# Antibody substitutions against a Euplotes harpa AP2/ERF domain-containing protein

The target is an AP2/ERF domain-containing protein from Euplotes harpa.

Target sequence: MSKYDFSGKATALLDVLLSFGNKTVVEGKAKSASRARSASQSRSQFIGVSKNGDKWQALITVNKRKTYIGSYSCEQHAAVAFDFYSIVLHYFTATTNFSYAKQDVIDMIANFKNNGDELRPEELHF

Starting antibody Fv: VH: EVQLVESGGGLVQPGGSLRLSCAASGFDILYAYMHWVRQAPGKGLEWVARIYTILGETRYADSVKGRFTISADTSKNTAYLQMNSLRAEDTAVYYCAKSVPYLPGAPMDVWGQGTLVTVSS VL: DIQMTQSPSSLSASVGDRVTITCRASQDIYSSGKNLLAWYQQKPGKAPKLLIYWADKLESGVPSRFSGSGSGTDFTLTISSLQPEDFATYYCQQTYELPLTFGQGTKVEIK

Co-folded model of the target and the binder:
């Protein structure tokens, strides 16, 4: 990640989450939005994910610029990584590939913080 | 570089109290499960207590429930075990250990060196 | 509560021997696609050290002569060629549910 302070945003999000009861934090995006993609590329059905060689890249828009999140051997891990950073940026209005409960987001924040401010989706149980 | 250091063990009479400390470095205990595990002289390992620091959620072995309290002070990066109404069978080396909350069935990947508690008249 | 039973309680072996220790859980400890079992080594006067988790996953920095296998209720720790530093007590632990429980230990001694 470049200069954006995801660590500070994640800590602030944690404080918000601890203030509310157990609820779904975000609902995943409908599958039909991803089917509108052109067949001219190696496409993922997941938002923010594209194939690059034998790996899957995740990218997210921050302040009108596409920002590289990381490369993953598993397409679903790239999608989870996109979702995490989308939630950190946009909280409850985030656009995500999957649905997340409060506990899922807390687990992602703990993973992120335990790995030097970097999400390792292969370590998550979902 | 990740370390846990226990302190506060010692000799105490039955019915007495002790407070054990577990100072952590190299990671933030807020994002961990913190455990206490004890080992009586010449015996095996017995899990005693766990705290999920983010939620303040605590769990105890039946043998210590109501007598022991696990807690954490994230500003000092330190976990504690308050032990009250101590009994002879509580005599053991007390280890603190950590695991992570997001790994299924996460093991205790880091242990302290232990602190001895002796409960004797 | 899940009882963990190790066998044998002690054994004598020579450097270079293949050593096998078994651990049985009183119920199935499979969940989330993993067997939720860990193995620890403990030397006298020292804290336990993690060797293996998820029954067969080797912890970083642990020599490859250590391996784990098994599923469901029956698990095995194997040391393929025993070294002088491997004389210790070994514990299995289920990480499936609270209370977390350990086997009674297996002491490996030099013959």
């Amino acid at each position: 990640m470049s200069k954006y302070d995801f660590s500070g945003k994640a800590t602030a999000l944690l404080d918000v989450l601890l203030s509310f009861g157990n609820k779904t934090v975000v609902e995943g995006k409908a599958k039909s939005a991803s089917r509108a993609r052109s067949a001219s590329q190696s496409r993922s059905q997941f938002i923010g994910v594209s194939k690059n060689g034998d790996k899957w890249q995740a990218l997210i828009t921050v302040n009108k610029r596409k920002t590289y999140i990381g490369s993953y051997s598993c397409e679903q891990h790239a999608a989870v990584a996109f979702d995490f950073y989308s939630i950190v940026l946009h909280y409850f209005t985030a656009t995500t590939n999957f649905s997340y409960a409060k506990q899922d987001v807390i687990d992602m924040i703990a993973n992120f913080k335990n790995n030097g401010d970097e999400l390792r989706p292969e370590e998550l149980h979902f | 570089e990740v370390q846990l250091v226990e302190s506060g063990g010692g000799l105490v009479q039955p019915g007495g109290s002790l407070r054990l400390s577990c100072a952590a470095s190299g990671f933030d205990i807020l994002y961990a499960y913190m455990h206490w595990v004890r080992q009586a002289p010449g015996k095996g390992l017995e899990w005693v207590a766990r705290i999920y620091t983010i939620l303040g959620e605590t769990r105890y072995a039946d043998s210590v429930k109501g007598r022991f309290t696990i807690s954490a002070d994230t500003s000092k990066n330190t976990a504690y075990l308050q032990m009250n109404s101590l009994r002879a069978e509580d005599t053991a080396v007390y280890y603190c250990a950590k695991s992570v909350p997001y790994l299924p069935g996460a093991p205790m990947d880091v242990w302290g060196q232990g602190t001895l508690v002796t409960v004797s008249s | 509560d899940i009882q963990m039973t190790q066998s044998p309680s002690s054994l004598s072996a020579s450097v270079g021997d293949r050593v096998t220790i078994t651990c049985r859980a009183s119920q199935d400890i499979y969940s989330s696609g993993k067997n939720l079992l860990a193995w620890y080594q403990q030397k006298p006067g020292k804290a336990p050290k993690l060797l293996i988790y998820w029954a067969d996953k080797l912890e970083s920095g642990v020599p490859s002569r250590f391996s784990g296998s098994g599923s469901g209720t029956d698990f095995t720790l194997t040391i393929s060629s025993l070294q002088p530093e491997d004389f210790a007590t070994y514990y299995c632990q289920q990480t499936y549910e609270l209370p977390l429980t350990f086997g009674q230990g297996t002491k490996v001694e030099i013959k």

Nothing here is measured in a lab: a prediction model supplies the structures, and its assessment of the interface decides each outcome.

## The contacts at Leu14 and Glu123

The first candidate is H:L30W, in CDR-H1 (H: and L: mark the antibody's heavy and light chains, target residues have no prefix, and each chain is numbered sequentially). H:Leu30 only grazes Leu14, on a target helix. Predicted binding is far weaker with tryptophan, and the starting design remains the template, the best design so far. The model can no longer place the antibody reliably, perhaps because the indole is too bulky for this spot.

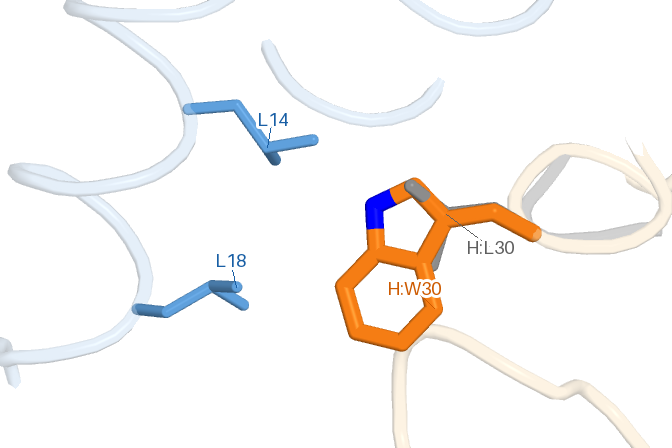
H:L30W near Leu14 and Leu18, with the old side chain in gray, the new one in orange and target residues in blue. In every panel, a dashed line is a polar contact in that particular model; the text goes by what most predictions agree on, which may be fewer bonds.

Next comes H:L103K in CDR-H3, where the leucine makes glancing contact with Glu123. The substitution is predicted to be advantageous and enters the template. H:Lys103 lies against Glu123, and a long, positively charged side chain is probably a better neighbor for that carboxylate, although no salt bridge is seen.

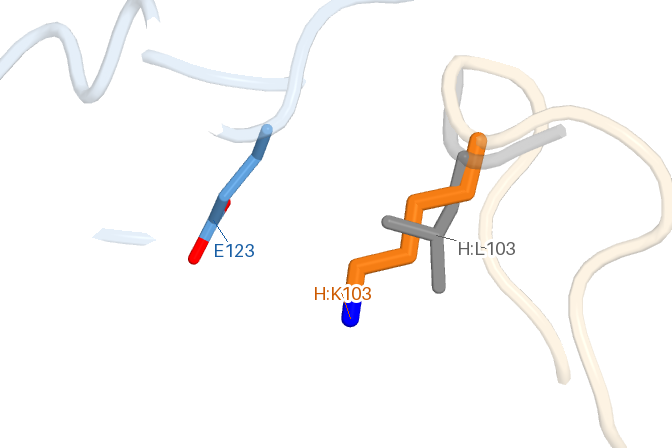
H:L103K beside the target's Glu123.

## The helical face under the heavy-chain loops

In CDR-H2, H:I54L replaces an isoleucine that rests on Leu18 and Ile106. This candidate ranks lower than the template. The leucine settles on Leu14 instead, and the hydrogen bond from H:Tyr52 to Gln103 disappears. Since the two side chains are isomers, the position of the branch seems to matter more than bulk.

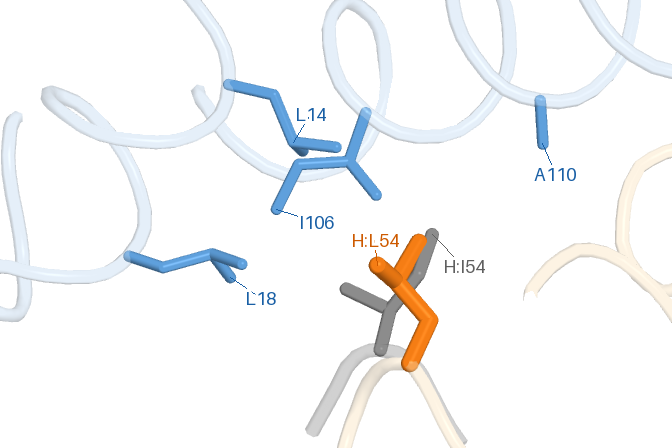
H:I54L among Leu14, Leu18, Ile106 and Ala110.

H:Y102Q changes a CDR-H3 tyrosine that lies across Asp107, Ala110, Asn111, Asn114, Glu123 and Leu124. It is predicted to be severely damaging. No dependable arrangement of the complex emerges, so there are no new contacts to read. Presumably a flexible amide cannot stand in for the broad, flat ring, even among so many polar neighbors.

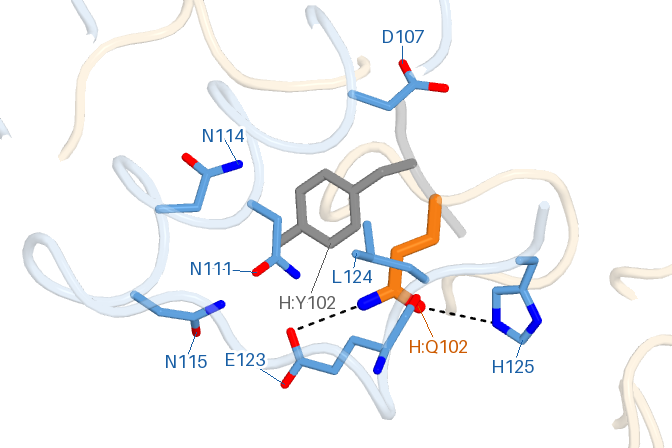
H:Y102Q with Asp107, Asn111, Asn114, Glu123 and Leu124 around it.

With H:I54S, the isoleucine spanning Leu18 and Ile106 becomes small and polar. Predicted binding is weaker. Serine only brushes Leu14, Leu18 and Ile106, while H:Leu30 closes on Leu14, H:Tyr31 picks up Ile109, and H:Tyr52 moves its hydrogen bond from Gln103 to Asp107. These adjustments apparently do not repay the lost hydrophobic packing.

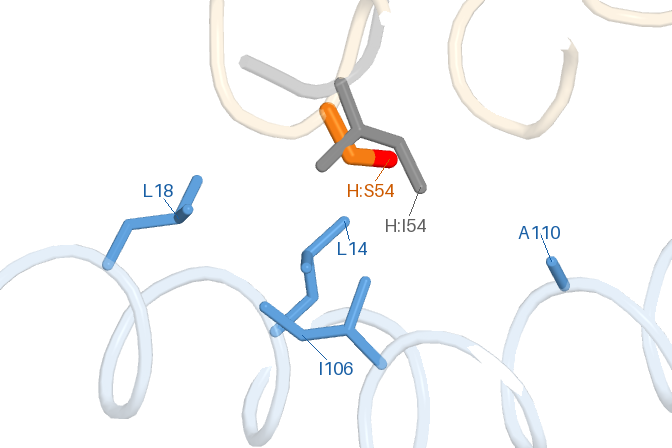
H:I54S facing Leu14, Leu18, Ile106 and Ala110.

H:Y31F removes the hydroxyl from a CDR-H1 tyrosine that contacts Leu14, Ala110 and Lys113 and makes a backbone hydrogen bond to Asn114. The change is predicted to be tolerated, with no clear gain, so the template keeps tyrosine. Phenylalanine reproduces all of those interactions, which suggests that the ring and backbone do the work.

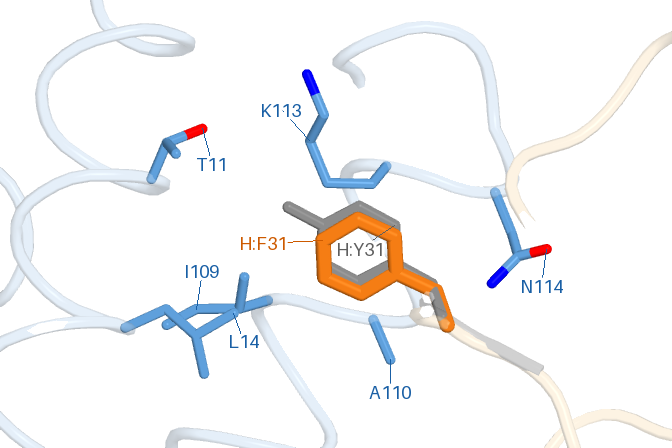
H:Y31F against Leu14, Ala110, Lys113 and Asn114.

The next candidate, H:Y102G, takes away the side chain that reaches from the Asp107–Asn114 stretch of helix to Glu123 and Leu124. It is predicted to destabilize the complex. The glycine backbone now hydrogen-bonds with His125, H:Lys103 forms a main-chain hydrogen bond with Glu123, H:Pro101 meets Ala110, and H:Tyr52 gains a bond to Asp107. This rearrangement may explain why glycine costs less than glutamine, though it does not make up for the ring.

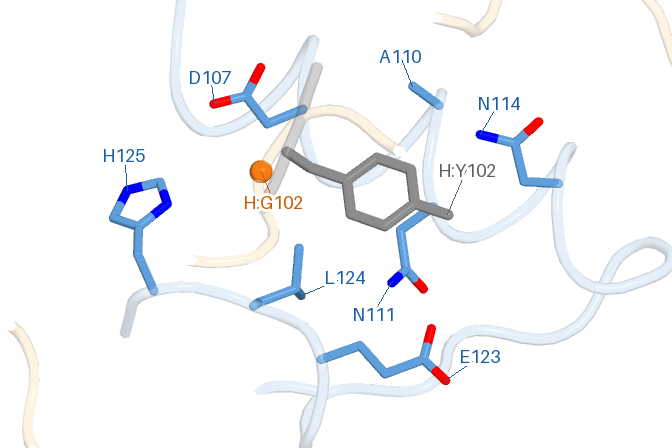
H:Y102G near Asp107, Ala110, Glu123, Leu124 and His125.

H:Y102M puts a flexible hydrophobic chain in place of the same tyrosine and its wide footprint. It ranks lower as well. Methionine keeps only the contact with Glu123, which H:Lys103 loses. H:Tyr52 switches from Gln103 to Asp107, H:Ile54 gains Leu14, and H:Pro101 gains Ala110. Hydrophobicity alone therefore seems insufficient without the tyrosine's shape.

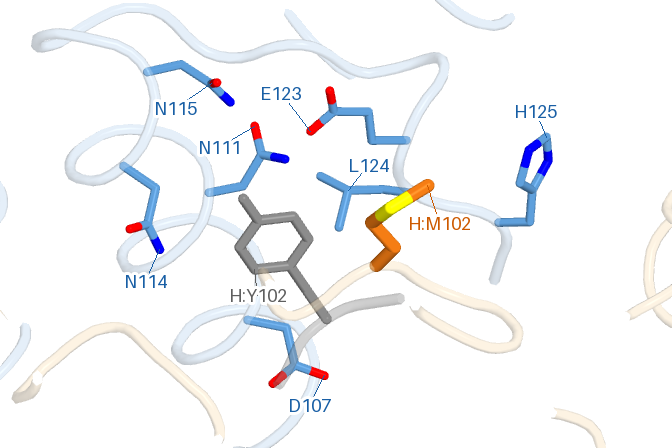
H:Y102M shown with Asp107, Asn111, Asn114, Glu123 and Leu124.

## Around Leu14, Leu18 and Gln103

H:L30Y returns to the CDR-H1 leucine that skims Leu14. Predicted binding is essentially unchanged, and the substitution is not carried forward. Both H:Tyr30 and H:Ile54 now sit firmly against Leu14, but the extra contact brings no evident benefit. The position appears to have room for a single ring, though not for tryptophan's fused pair.

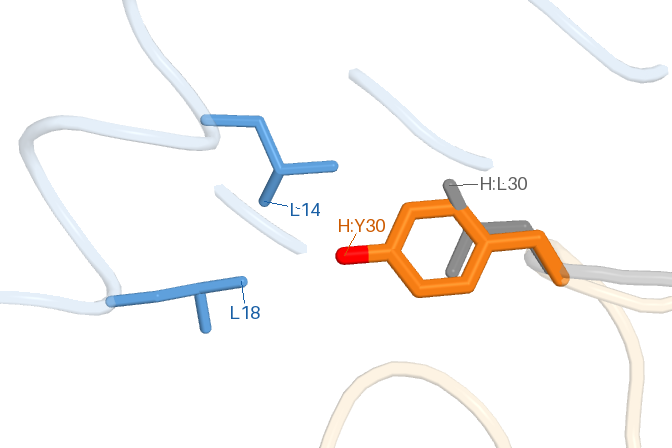
H:L30Y alongside Leu14 and Leu18.

H:I54V trims one carbon from the isoleucine lying between Leu18 and Ile106. The substitution is predicted to be damaging. Valine contacts Leu14 and Leu18 but no longer Ile106, H:Tyr52 trades Gln103 for Asp107, and H:Tyr102 gains a main-chain hydrogen bond with His125. The likely problem is reach, since valine keeps the β-branch but is shorter.

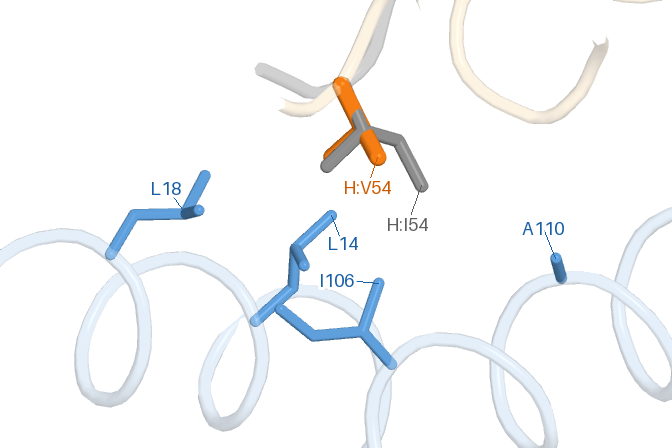
H:I54V with Leu14, Leu18, Ile106 and Ala110 nearby.

One residue further along CDR-H2, H:L55K replaces a leucine in loose contact with Leu18 and Gln103. Predicted binding is stronger, and this candidate becomes the template, now carrying both lysines. H:Lys55 forms a hydrogen bond to Gln103, joining H:Tyr52 there. The gain plausibly comes from giving that glutamine a donor, which a leucine side chain cannot offer.

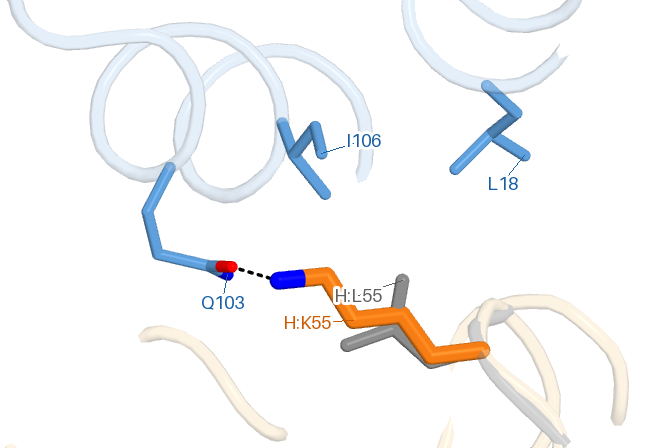
H:L55K next to Leu18, Gln103 and Ile106.

H:L30K makes the same exchange in CDR-H1, at the leucine that lightly touches Leu14. It ranks far lower than the new template. The lysine still only grazes Leu14, while H:Ile54 shifts from Ile106 to Leu14, H:Tyr52 loses its bond to Gln103, and L:Ser32 comes against His125. Unlike the other two lysines, this one finds no polar partner, and an unpaired charge beside a hydrophobic patch may unsettle the neighboring contacts.

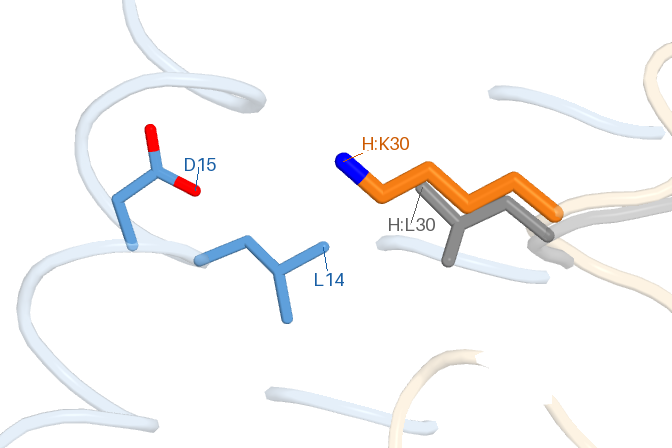
H:L30K near Leu14 and Asp15.

H:I54V now comes up again, shortening the isoleucine on Leu18 and Ile106 with H:Lys55 next door. This time it is predicted to destabilize the complex greatly. Valine once more rests on Leu14 and Leu18 and gives up Ile106, but H:Tyr52 keeps its bond to Gln103. That points to lost packing against Ile106 as the common fault of the replacements here, although the contacts do not explain why the penalty is now larger.

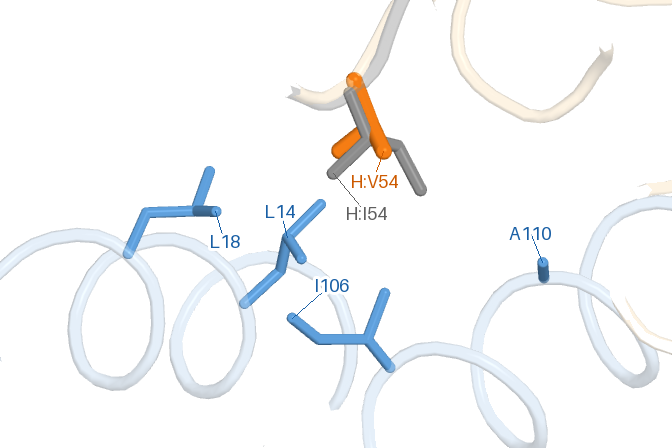
H:I54V in the later template, with Leu14, Leu18, Ile106 and Ala110.

## The surface around Asn114

H:Y102W enlarges the ring that covers Asp107, Ala110, Asn111, Asn114, Glu123 and Leu124. Predicted binding is much weaker. Tryptophan touches all the same residues and adds a hydrogen bond to Glu123, while H:Lys103 loses its hold on that glutamate. The indole may displace the lysine, but the contacts alone hardly account for so large a drop.

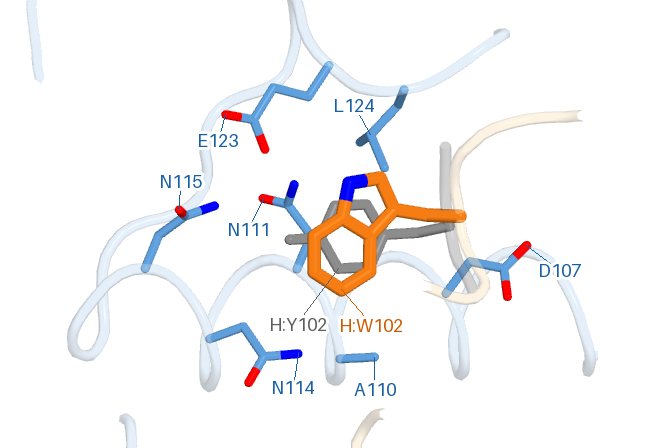
H:Y102W amid Asp107, Ala110, Asn111, Asn114, Glu123 and Leu124.

In CDR-H1, H:A32N changes an alanine that has no consistent contact with the target. It is predicted to stabilize the complex and is kept. H:Asn32 hydrogen-bonds to Asn114, which already engages H:Tyr31 and H:Tyr102. The short amide seems able to reach this polar partner without disturbing either aromatic residue.

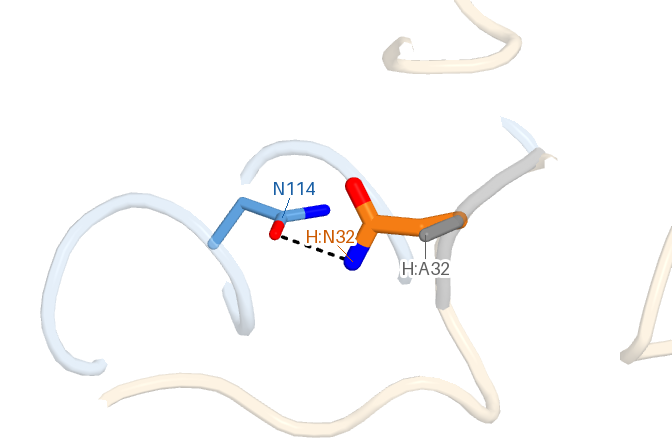
H:A32N opposite the target's Asn114.

## The interface as a whole

The best design combines H:A32N/H:L55K/H:L103K. It ranks far higher than the starting antibody, and its interface is predicted with confidence.

Final sequence: VH: EVQLVESGGGLVQPGGSLRLSCAASGFDILYNYMHWVRQAPGKGLEWVARIYTIKGETRYADSVKGRFTISADTSKNTAYLQMNSLRAEDTAVYYCAKSVPYKPGAPMDVWGQGTLVTVSS VL: DIQMTQSPSSLSASVGDRVTITCRASQDIYSSGKNLLAWYQQKPGKAPKLLIYWADKLESGVPSRFSGSGSGTDFTLTISSLQPEDFATYYCQQTYELPLTFGQGTKVEIK

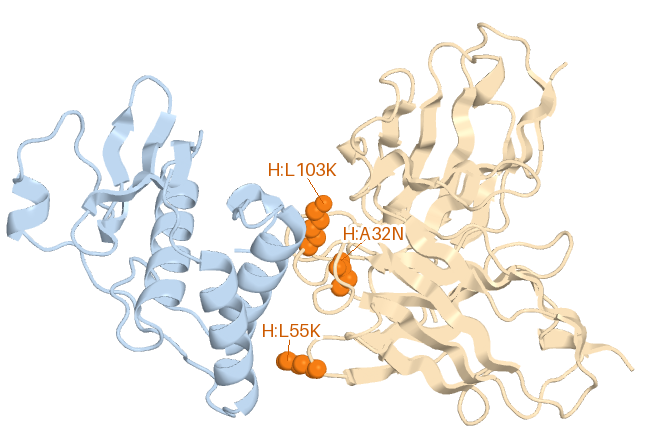
The whole final complex, with the target in pale blue, the antibody in pale orange and the side chains of H:A32N/H:L55K/H:L103K as orange spheres.

The predictions favor a closely fitted aromatic and aliphatic core, supplied by the heavy chain. H:Tyr102 spans the surface from Asp107 to Leu124, and H:Ile54 bridges Leu18 and Ile106; each outranks every replacement tried. The ring of H:Tyr31 covers Leu14, Ala110 and Lys113, where phenylalanine serves about as well. H:Tyr52 adds a hydrogen bond to Gln103, and H:Pro104 rests on His125.

Around that core, they favor polar side chains wherever a loosely engaged nonpolar residue faces a polar partner: H:Asn32 for Asn114, H:Lys55 for Gln103 and H:Lys103 for Glu123. They argue against lysine or tryptophan in place of H:Leu30, where leucine or tyrosine suits Leu14, and against even conservative changes to H:Ile54 or H:Tyr102, where new contacts fail to compensate for the altered shape.